# Substitutions in an antibody Fv against a Rieske domain protein

The target was a Rieske domain-containing protein from Bacillales, possibly one domain of a longer chain.

Target sequence: MQEVVCQKDDLQPGEMMESTFGRHSIVVCRSSNGEYYAFMNRCIHQGAPLSKGKLCGAPEPTDNVGEYNFVKEGDILRCPWHGREFDITNKGCMLANEKLKLKDFKVMVEEDNVIVYK

Starting Fv: VH: QVQLVQSGAEVKKPGASVKVSCKASGYTFTLLSIHWVRQAPGQRLEWMGWIDLLFGDTNYSQKFQGRVTITRDTSASTAYMELSSLRSEDTAVYYCAGIRLSGDGLLRFEYWGQGTLVTVSS VL: DIQMTQSPSTLSASVGDRVTITCRASQSIYGALAWYQQKPGKAPKLLIYDAISLQSGVPSRFSGSGSGTEFTLTISSLQPDDFATYYCQQNQYAPWTFGQGTKVEIK

Backbone model:
Amino acid sequence: MQEVVCQKDDLQPGEMMESTFGRHSIVVCRSSNGEYYAFMNRCIHQGAPLSKGKLCGAPEPTDNVGEYNFVKEGDILRCPWHGREFDITNKGCMLANEKLKLKDFKVMVEEDNVIVYK
Amino acid sequence: QVQLVQSGAEVKKPGASVKVSCKASGYTFTLLSIHWVRQAPGQRLEWMGWIDLLFGDTNYSQKFQGRVTITRDTSASTAYMELSSLRSEDTAVYYCAGIRLSGDGLLRFEYWGQGTLVTVSS
Amino acid sequence: DIQMTQSPSTLSASVGDRVTITCRASQSIYGALAWYQQKPGKAPKLLIYDAISLQSGVPSRFSGSGSGTEFTLTISSLQPDDFATYYCQQNQYAPWTFGQGTKVEIK
Repeated sequence: MQEVVCQKDDLQPGEMMESTFGRHSIVVCRSSNGEYYAFMNRCIHQGAPLSKGKLCGAPEPTDNVGEYNFVKEGDILRCPWHGREFDITNKGCMLANEKLKLKDFKVMVEEDNVIVYK
Repeated sequence: QVQLVQSGAEVKKPGASVKVSCKASGYTFTLLSIHWVRQAPGQRLEWMGWIDLLFGDTNYSQKFQGRVTITRDTSASTAYMELSSLRSEDTAVYYCAGIRLSGDGLLRFEYWGQGTLVTVSS
Repeated sequence: DIQMTQSPSTLSASVGDRVTITCRASQSIYGALAWYQQKPGKAPKLLIYDAISLQSGVPSRFSGSGSGTEFTLTISSLQPDDFATYYCQQNQYAPWTFGQGTKVEIK
């Protein structure tokens, strides 16, 4: 099963939106690099609507001693209720516990269509 | 096999508090969430609130906000629900219900405790 | 809060009958609906989740359908073990809410 869930221009990098895939509410995210990702619009802990959260970054040490960058800015989905964070570019894995992840979907862009696959 | 075993029946007077325990086994405790659902005699099931067992985050139904406290003790693999300022209309069977935190994003009460009857009478 | 309304409240049926129970949500819950069976003195038992998905260990005579606001539980050929009360439950929006129940009685 596949479905057009939005158009390319509906999102800028670092933005996300609610959409529908079959009988499910989904969140469609556009990463900092312009790539599209989609997840079930439910946080795995409490069922919070992830589309009401925010895409942000995560702190990470650099190759430079003593320096920290916020890397993956726009690539970390923060749940709106309890602030749990998930890496959209790594299949929605939770930063604090990699054994927990969001339900992700395959996403392709064809022409101006963003398409989600089962 | 996930099992949820609850504490025994309680008889309380109006104004008292009750604390019901729910001991989980057969699964990694912190990868469950525990919900509390009650059923008054002849009535529908009523969701009271939940706890995420990994982080201890809670949400309560607005109807019970201020009277319900849901907690856990990870070392004992046990969740608790405490209801204060009891009234006769709080007489019900109280269930704990478990959800496995899975990657499918589909929430459902797969596991249920046997229920705890709480009777509130003057 | 999302109201869940079941129909009928009580249903009389015979073994072998096809039984249909409906559940209506006061607003769209997408497919976030579960069905439970409950017998007197016992905890509810999950039958169907995500509106259509059969829980492991539940007989295939049980099926679910619907999305949005209208949902149906069907028992294709009623068995003696199926006389019970059935509840629908939405889990899209907190607080999670249950229908009032449908009691399936022997005719």

The site lay largely in loops and included Arg23 to Ser25, Arg42 to Gly47, and a patch formed by His82, Arg84, Met94 and Leu100. Antibody residues are marked VH or VL and numbered sequentially along each chain; unmarked residues are the target's. All structures and changes in binding were computed, not measured.

## Step 1: VH Asp52 to Val, Gly103 to Asn, Asp104 to Tyr; VL Tyr30 to Pro

VL Tyr30 had hydrogen-bonded to Glu18 and rested against His24 and Ser25, while VH Asp52 lay against His45. The other two residues only grazed the target.

The variant ranked far below the start and could not be placed reliably. Losing the tyrosine ring may have contributed, though no substitution was tested alone.

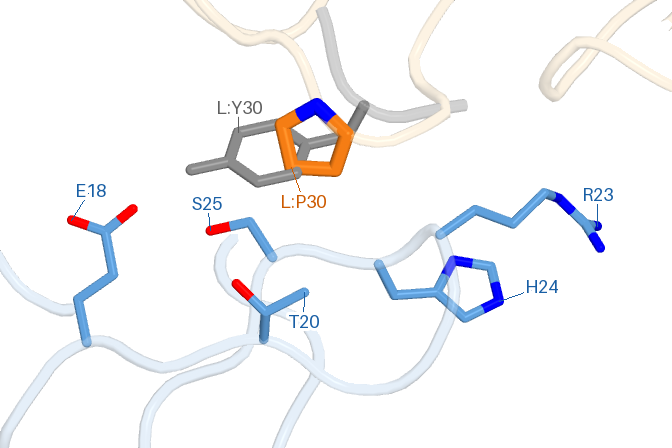
VL Tyr30 to Pro near Glu18, His24 and Ser25, with the old side chain gray, the new one orange and target residues blue. In every panel, a dashed line is a polar contact in that particular model; the text counts only contacts that most of the models share.

## Step 2: VH Asp57 to Lys, Gly105 to Leu; VL Asp50 to Ser, Trp96 to Pro

Both aspartates had formed salt bridges, VH Asp57 with Arg84 and VL Asp50 with Arg23. The remaining positions made marginal contact.

This set was predicted to be strongly deleterious, and no dependable pose emerged. Removing two carboxylates and putting lysine beside an arginine probably spoiled the charge match.

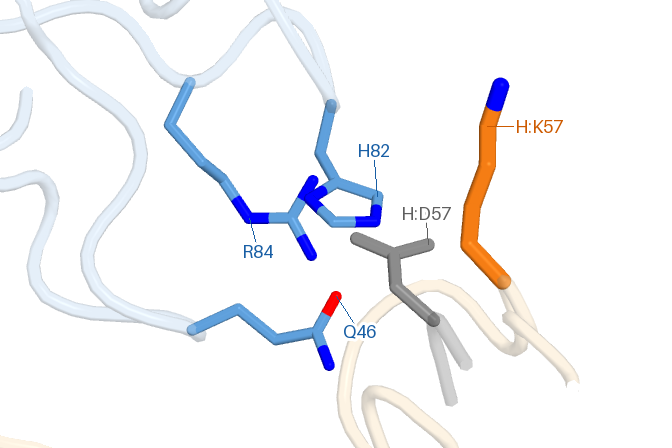
VH Asp57 to Lys beside Gln46, His82 and Arg84.

## Step 3: VH Leu31 to Ile, Phe55 to Ile; VL Ile52 to Ser, Asn91 to Arg

VH Phe55 had covered His45, Arg84 and Met94, and VH Leu31 touched Leu100. VL Ile52 leaned on Arg23, while VL Asn91 made a backbone hydrogen bond with Arg42.

The design ranked much lower, with its placement uncertain. Repulsion between the new arginine and Arg42 is one possible cause.

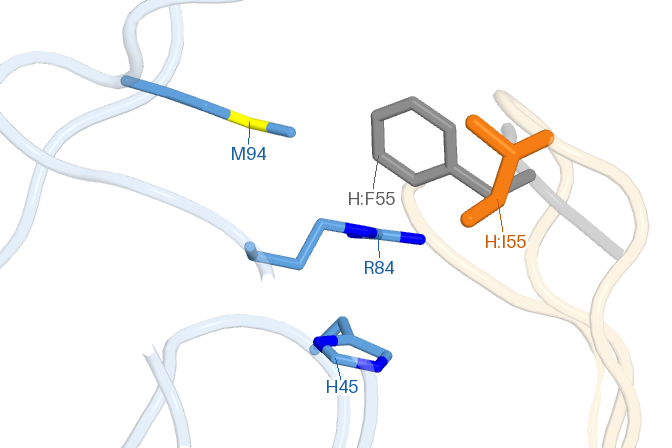
VH Phe55 to Ile with His45, Arg84 and Met94.

## Step 4: VH Ile51 to Pro, Phe55 to Tyr, Gly103 to Pro, Asp104 to Glu

Of these residues, only VH Phe55 had made substantial contact, with His45, Arg84 and Met94.

The prediction was strongly deleterious. There was no reliable complex to interpret, but two prolines could have distorted the binding loops.

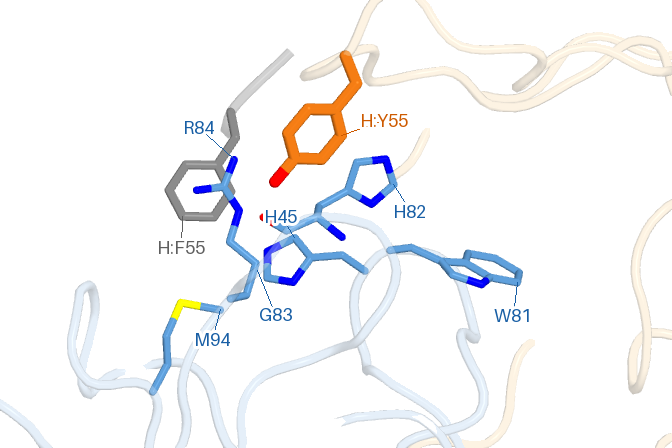
VH Phe55 to Tyr, superposed on the earlier pose, near His45, Arg84 and Met94.

## Step 5: VH Ser33 to Asp, Phe55 to Leu

VH Ser33 had just reached His45, which also supported the VH Phe55 ring.

Together the substitutions ranked far lower. The aspartate settled against His45, while leucine kept Arg84 but lost His45 and Met94. Lost packing or a partly buried charge may have outweighed gains elsewhere, including a salt bridge from VH Asp52 to Arg84.

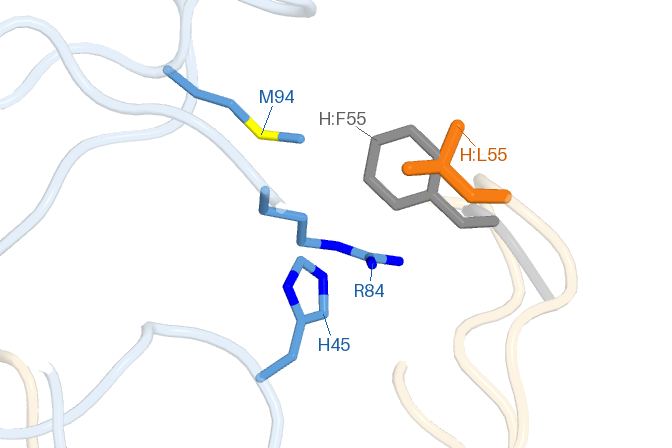
VH Phe55 to Leu beside His45, Arg84 and Met94.

## Step 6: VH Ser102 to Asp; VL Asn91 to Asp, Gln92 to Gly, Trp96 to Tyr

The three VL residues had surrounded Arg42, with only VL Asn91 hydrogen-bonded to it. VH Ser102 brushed Ile44 and Lys101.

The combination was predicted to be deleterious. The backbone bond to Arg42 survived and VL Gly92 added another, so the contacts did not explain the decline.

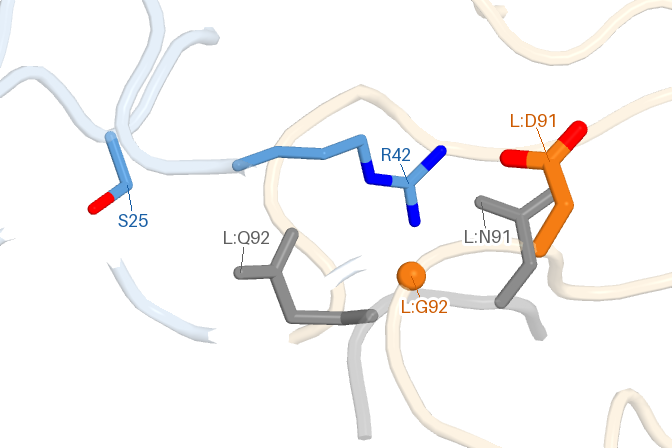
VL Gln92 to Gly and Asn91 to Asp near Ser25 and Arg42.

## Step 7: VH Asp57 to Thr; VL Asn91 to His

VH Asp57 had touched His82 and paired with Arg84, and VL Asn91 had bonded to Arg42.

This pair ranked far lower and gave no trustworthy pose. Threonine cannot form the salt bridge, and histidine may have crowded Arg42; either could have been responsible.

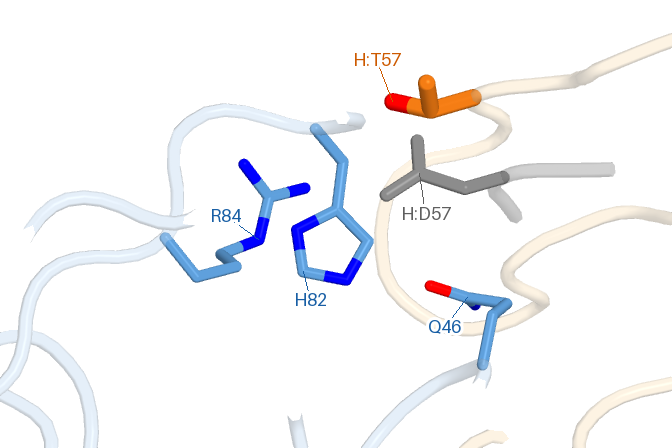
VH Asp57 to Thr with Gln46, His82 and Arg84.

## Step 8: VH Trp50 to Leu; VL Ser53 to Gln

VH Trp50 had both packed against and hydrogen-bonded to Gln46. VL Ser53 had no consistent partner.

The change was predicted to be neutral and was not kept. Leucine still touched Gln46, and VH Asp52 now supplied a hydrogen bond to it, suggesting that the indole was dispensable.

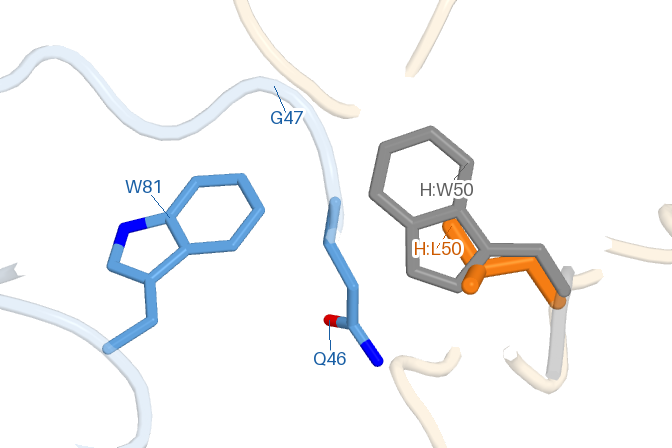
VH Trp50 to Leu near Gln46, Gly47 and Trp81.

## Step 9: VH Asp52 to Thr, Phe55 to Trp, Gly103 to Glu; VL Asn91 to Tyr

VH Asp52 and VH Phe55 had shared His45, VH Gly103 skirted Lys101 to Lys103, and VL Asn91 bonded to Arg42.

The ranking fell sharply. Tryptophan extended its packing to Leu100, but VH Leu31 lost that contact, and tyrosine lay against Arg42 without the backbone bond. The larger rings may have displaced more useful interactions.

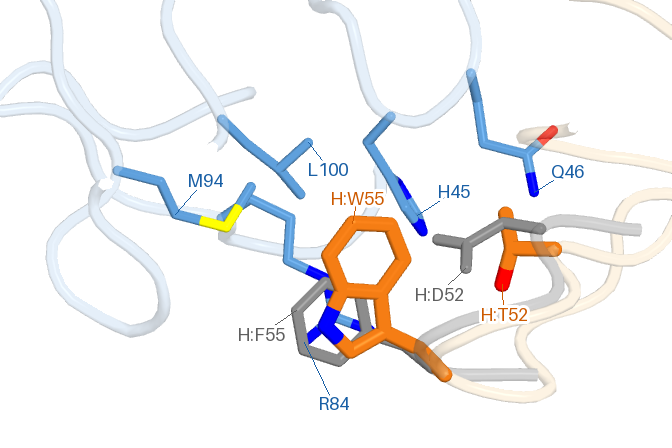
VH Phe55 to Trp and Asp52 to Thr among His45, Gln46, Arg84, Met94 and Leu100.

## Step 10: VH Leu54 to Asn, Phe55 to Leu, Leu107 to Phe; VL Ala32 to Val

VH Leu54 had skimmed Asn97 and Leu100, next to VH Phe55 on His45, Arg84 and Met94. VH Leu107 packed against Arg42, which VL Ala32 scarcely reached.

Predicted to be beneficial, this became the best design so far, and all four substitutions were carried forward. VH Asn54 hydrogen-bonded to Asn97 and met Leu100, VH Leu55 held Arg84 and Met94, and VH Phe107 spanned Arg42 and Ile44. Since VH Leu55 also appeared in step 5, the accompanying substitutions probably made the difference.

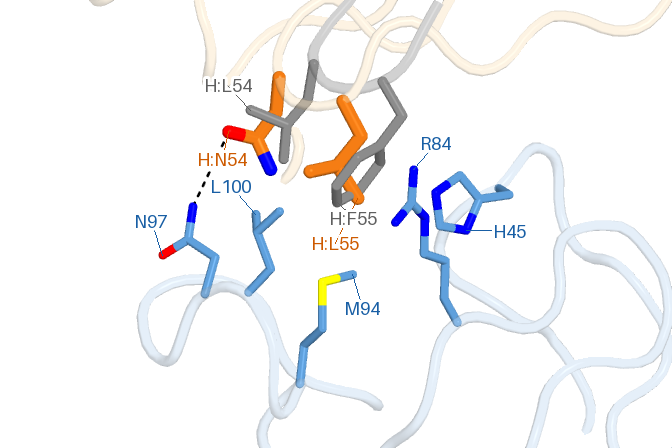
VH Phe55 to Leu and Leu54 to Asn with His45, Arg84, Met94, Asn97 and Leu100.

## Step 11: VH Gly103 to Ser; VL Gly31 to Ala, Asn91 to Asp, Ala94 to Pro

VL Gly31 had bonded backbone to backbone with Arg23, and VL Asn91 hydrogen-bonded to Arg42. The other two were peripheral.

The variant ranked far below the best design so far. VL Ala31 added packing on Arg23 and VL Asp91 formed a salt bridge with Arg42, but VL Ser67 lost Arg23 and VH Leu101 lost Leu100. A small shift in seating may have outweighed the local gains.

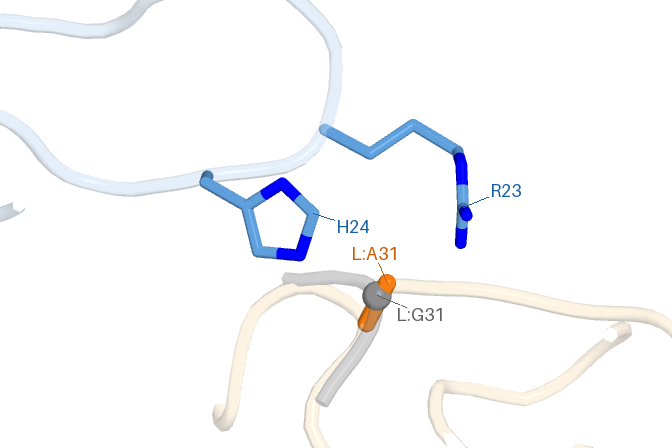
VL Gly31 to Ala beside Arg23 and His24.

## Step 12: VH Trp50 to Val, Thr58 to Phe

VH Trp50 had rested on His45 and Gln46, while VH Thr58 made a backbone hydrogen bond to His82.

The pair ranked higher, and both substitutions were kept. Valine retained Gln46 and phenylalanine preserved the His82 bond. VH Asp57 gained a backbone bond to Gln46, and VH Leu101 reached His45. Removing the indole perhaps let its neighbours approach, although neither substitution was isolated.

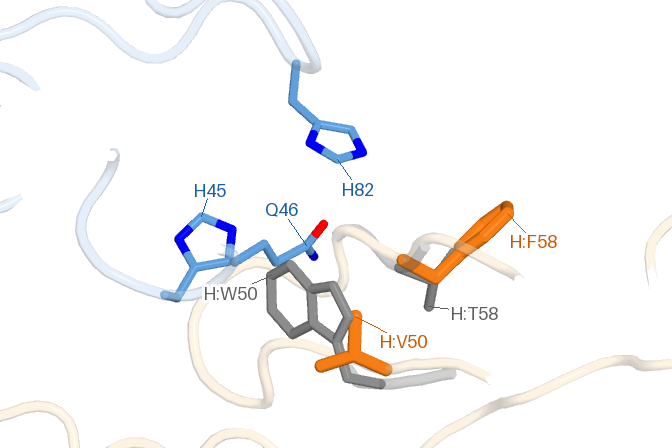
VH Trp50 to Val and Thr58 to Phe near His45, Gln46 and His82.

## Step 13: VH Asn54 to Ile, Leu55 to Ile, Asn59 to Lys; VL Gln92 to Pro

VH Leu55 had packed against Arg84 and Met94. The others, by now including VH Asn54, made only glancing contacts.

These substitutions were predicted to be strongly deleterious. Both isoleucines reached Leu100 and the lysine met Trp81, while VH Leu101 lost His45. The contacts offered no clear reason for so large a drop.

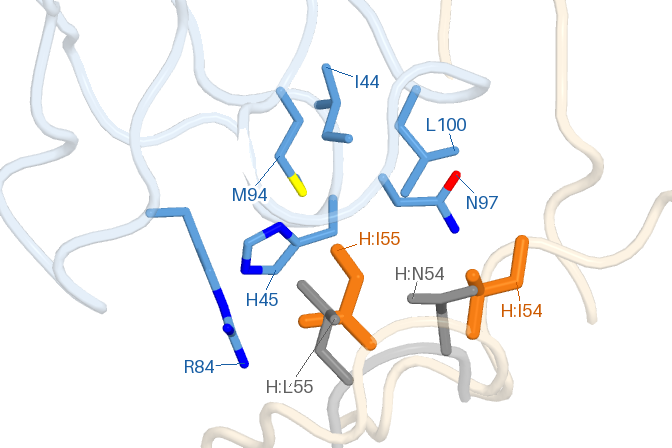
VH Leu55 to Ile and Asn54 to Ile with Arg84, Met94, Asn97 and Leu100.

## Step 14: VH Val50 to Asn, Gly103 to Gln

VH Val50 had sat against Gln46, and VH Gly103 lightly touched Lys103.

The ranking was essentially unchanged, so neither was adopted. Asparagine hydrogen-bonded to Gln46 and VH Asp57 gained His45, while VH Leu101 lost His45 and VH Phe107 lost Gln46. These exchanges apparently balanced.

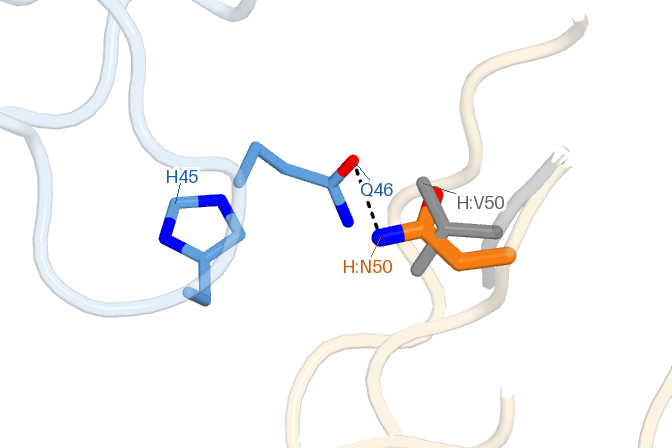
VH Val50 to Asn beside His45 and Gln46.

## Step 15: VH Asp52 to Lys; VL Gly31 to Pro

VH Asp52 had contacted His45, and VL Gly31 held the backbone of Arg23.

The variant ranked far lower and adopted a different pose, with the lysine against Val65. Proline lacks an amide hydrogen and lysine brought positive charge toward a basic surface, so either may have disrupted the original fit.

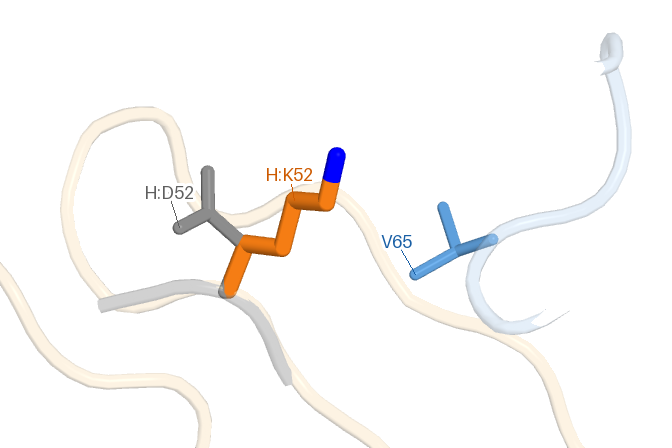
VH Asp52 to Lys near Val65, with the earlier binder superposed on the variant's pose.

## The resulting design and the target's preferences

The best design overall came from step 12 and ranked above the start. It carried VH Trp50 to Val, Leu54 to Asn, Phe55 to Leu, Thr58 to Phe and Leu107 to Phe, plus VL Ala32 to Val.

Final Fv: VH: QVQLVQSGAEVKKPGASVKVSCKASGYTFTLLSIHWVRQAPGQRLEWMGVIDLNLGDFNYSQKFQGRVTITRDTSASTAYMELSSLRSEDTAVYYCAGIRLSGDGLFRFEYWGQGTLVTVSS VL: DIQMTQSPSTLSASVGDRVTITCRASQSIYGVLAWYQQKPGKAPKLLIYDAISLQSGVPSRFSGSGSGTEFTLTISSLQPDDFATYYCQQNQYAPWTFGQGTKVEIK

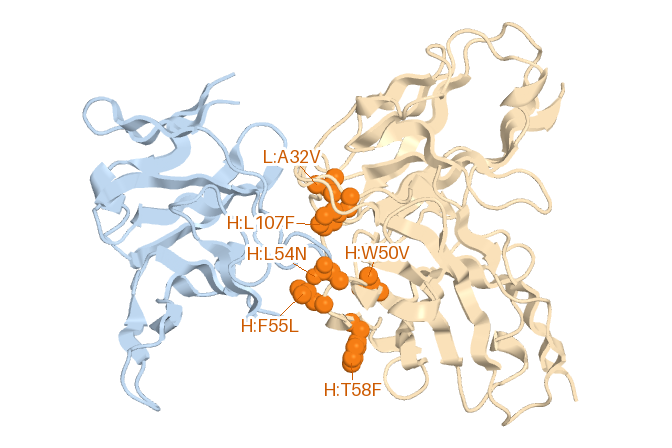
The final complex, with the target pale blue, the binder pale orange and substituted side chains as orange spheres.

The predictions favored carboxylates at VH 57 and VL 50, facing Arg84 and Arg23. They also favored hydrophobic packing, with VH Phe107 across the Arg42 to Gly47 loop, VH Leu101 on His45 and Leu100, and VH Leu55 on Arg84 and Met94. VH 50 accepted smaller side chains beside Gln46, whether polar or apolar, and VH 58 engaged His82 through a backbone bond.

The higher-ranking designs also kept VH Asp52 against His45, aromatic VL Tyr30 and tiny VL Gly31 along Arg23 to Ser25, and the VL Asn91 amide at Arg42. Variants that replaced these, or introduced prolines or positive charges into the binding loops, all ranked lower. Although those substitutions always came in combinations, the predictions favored avoiding them.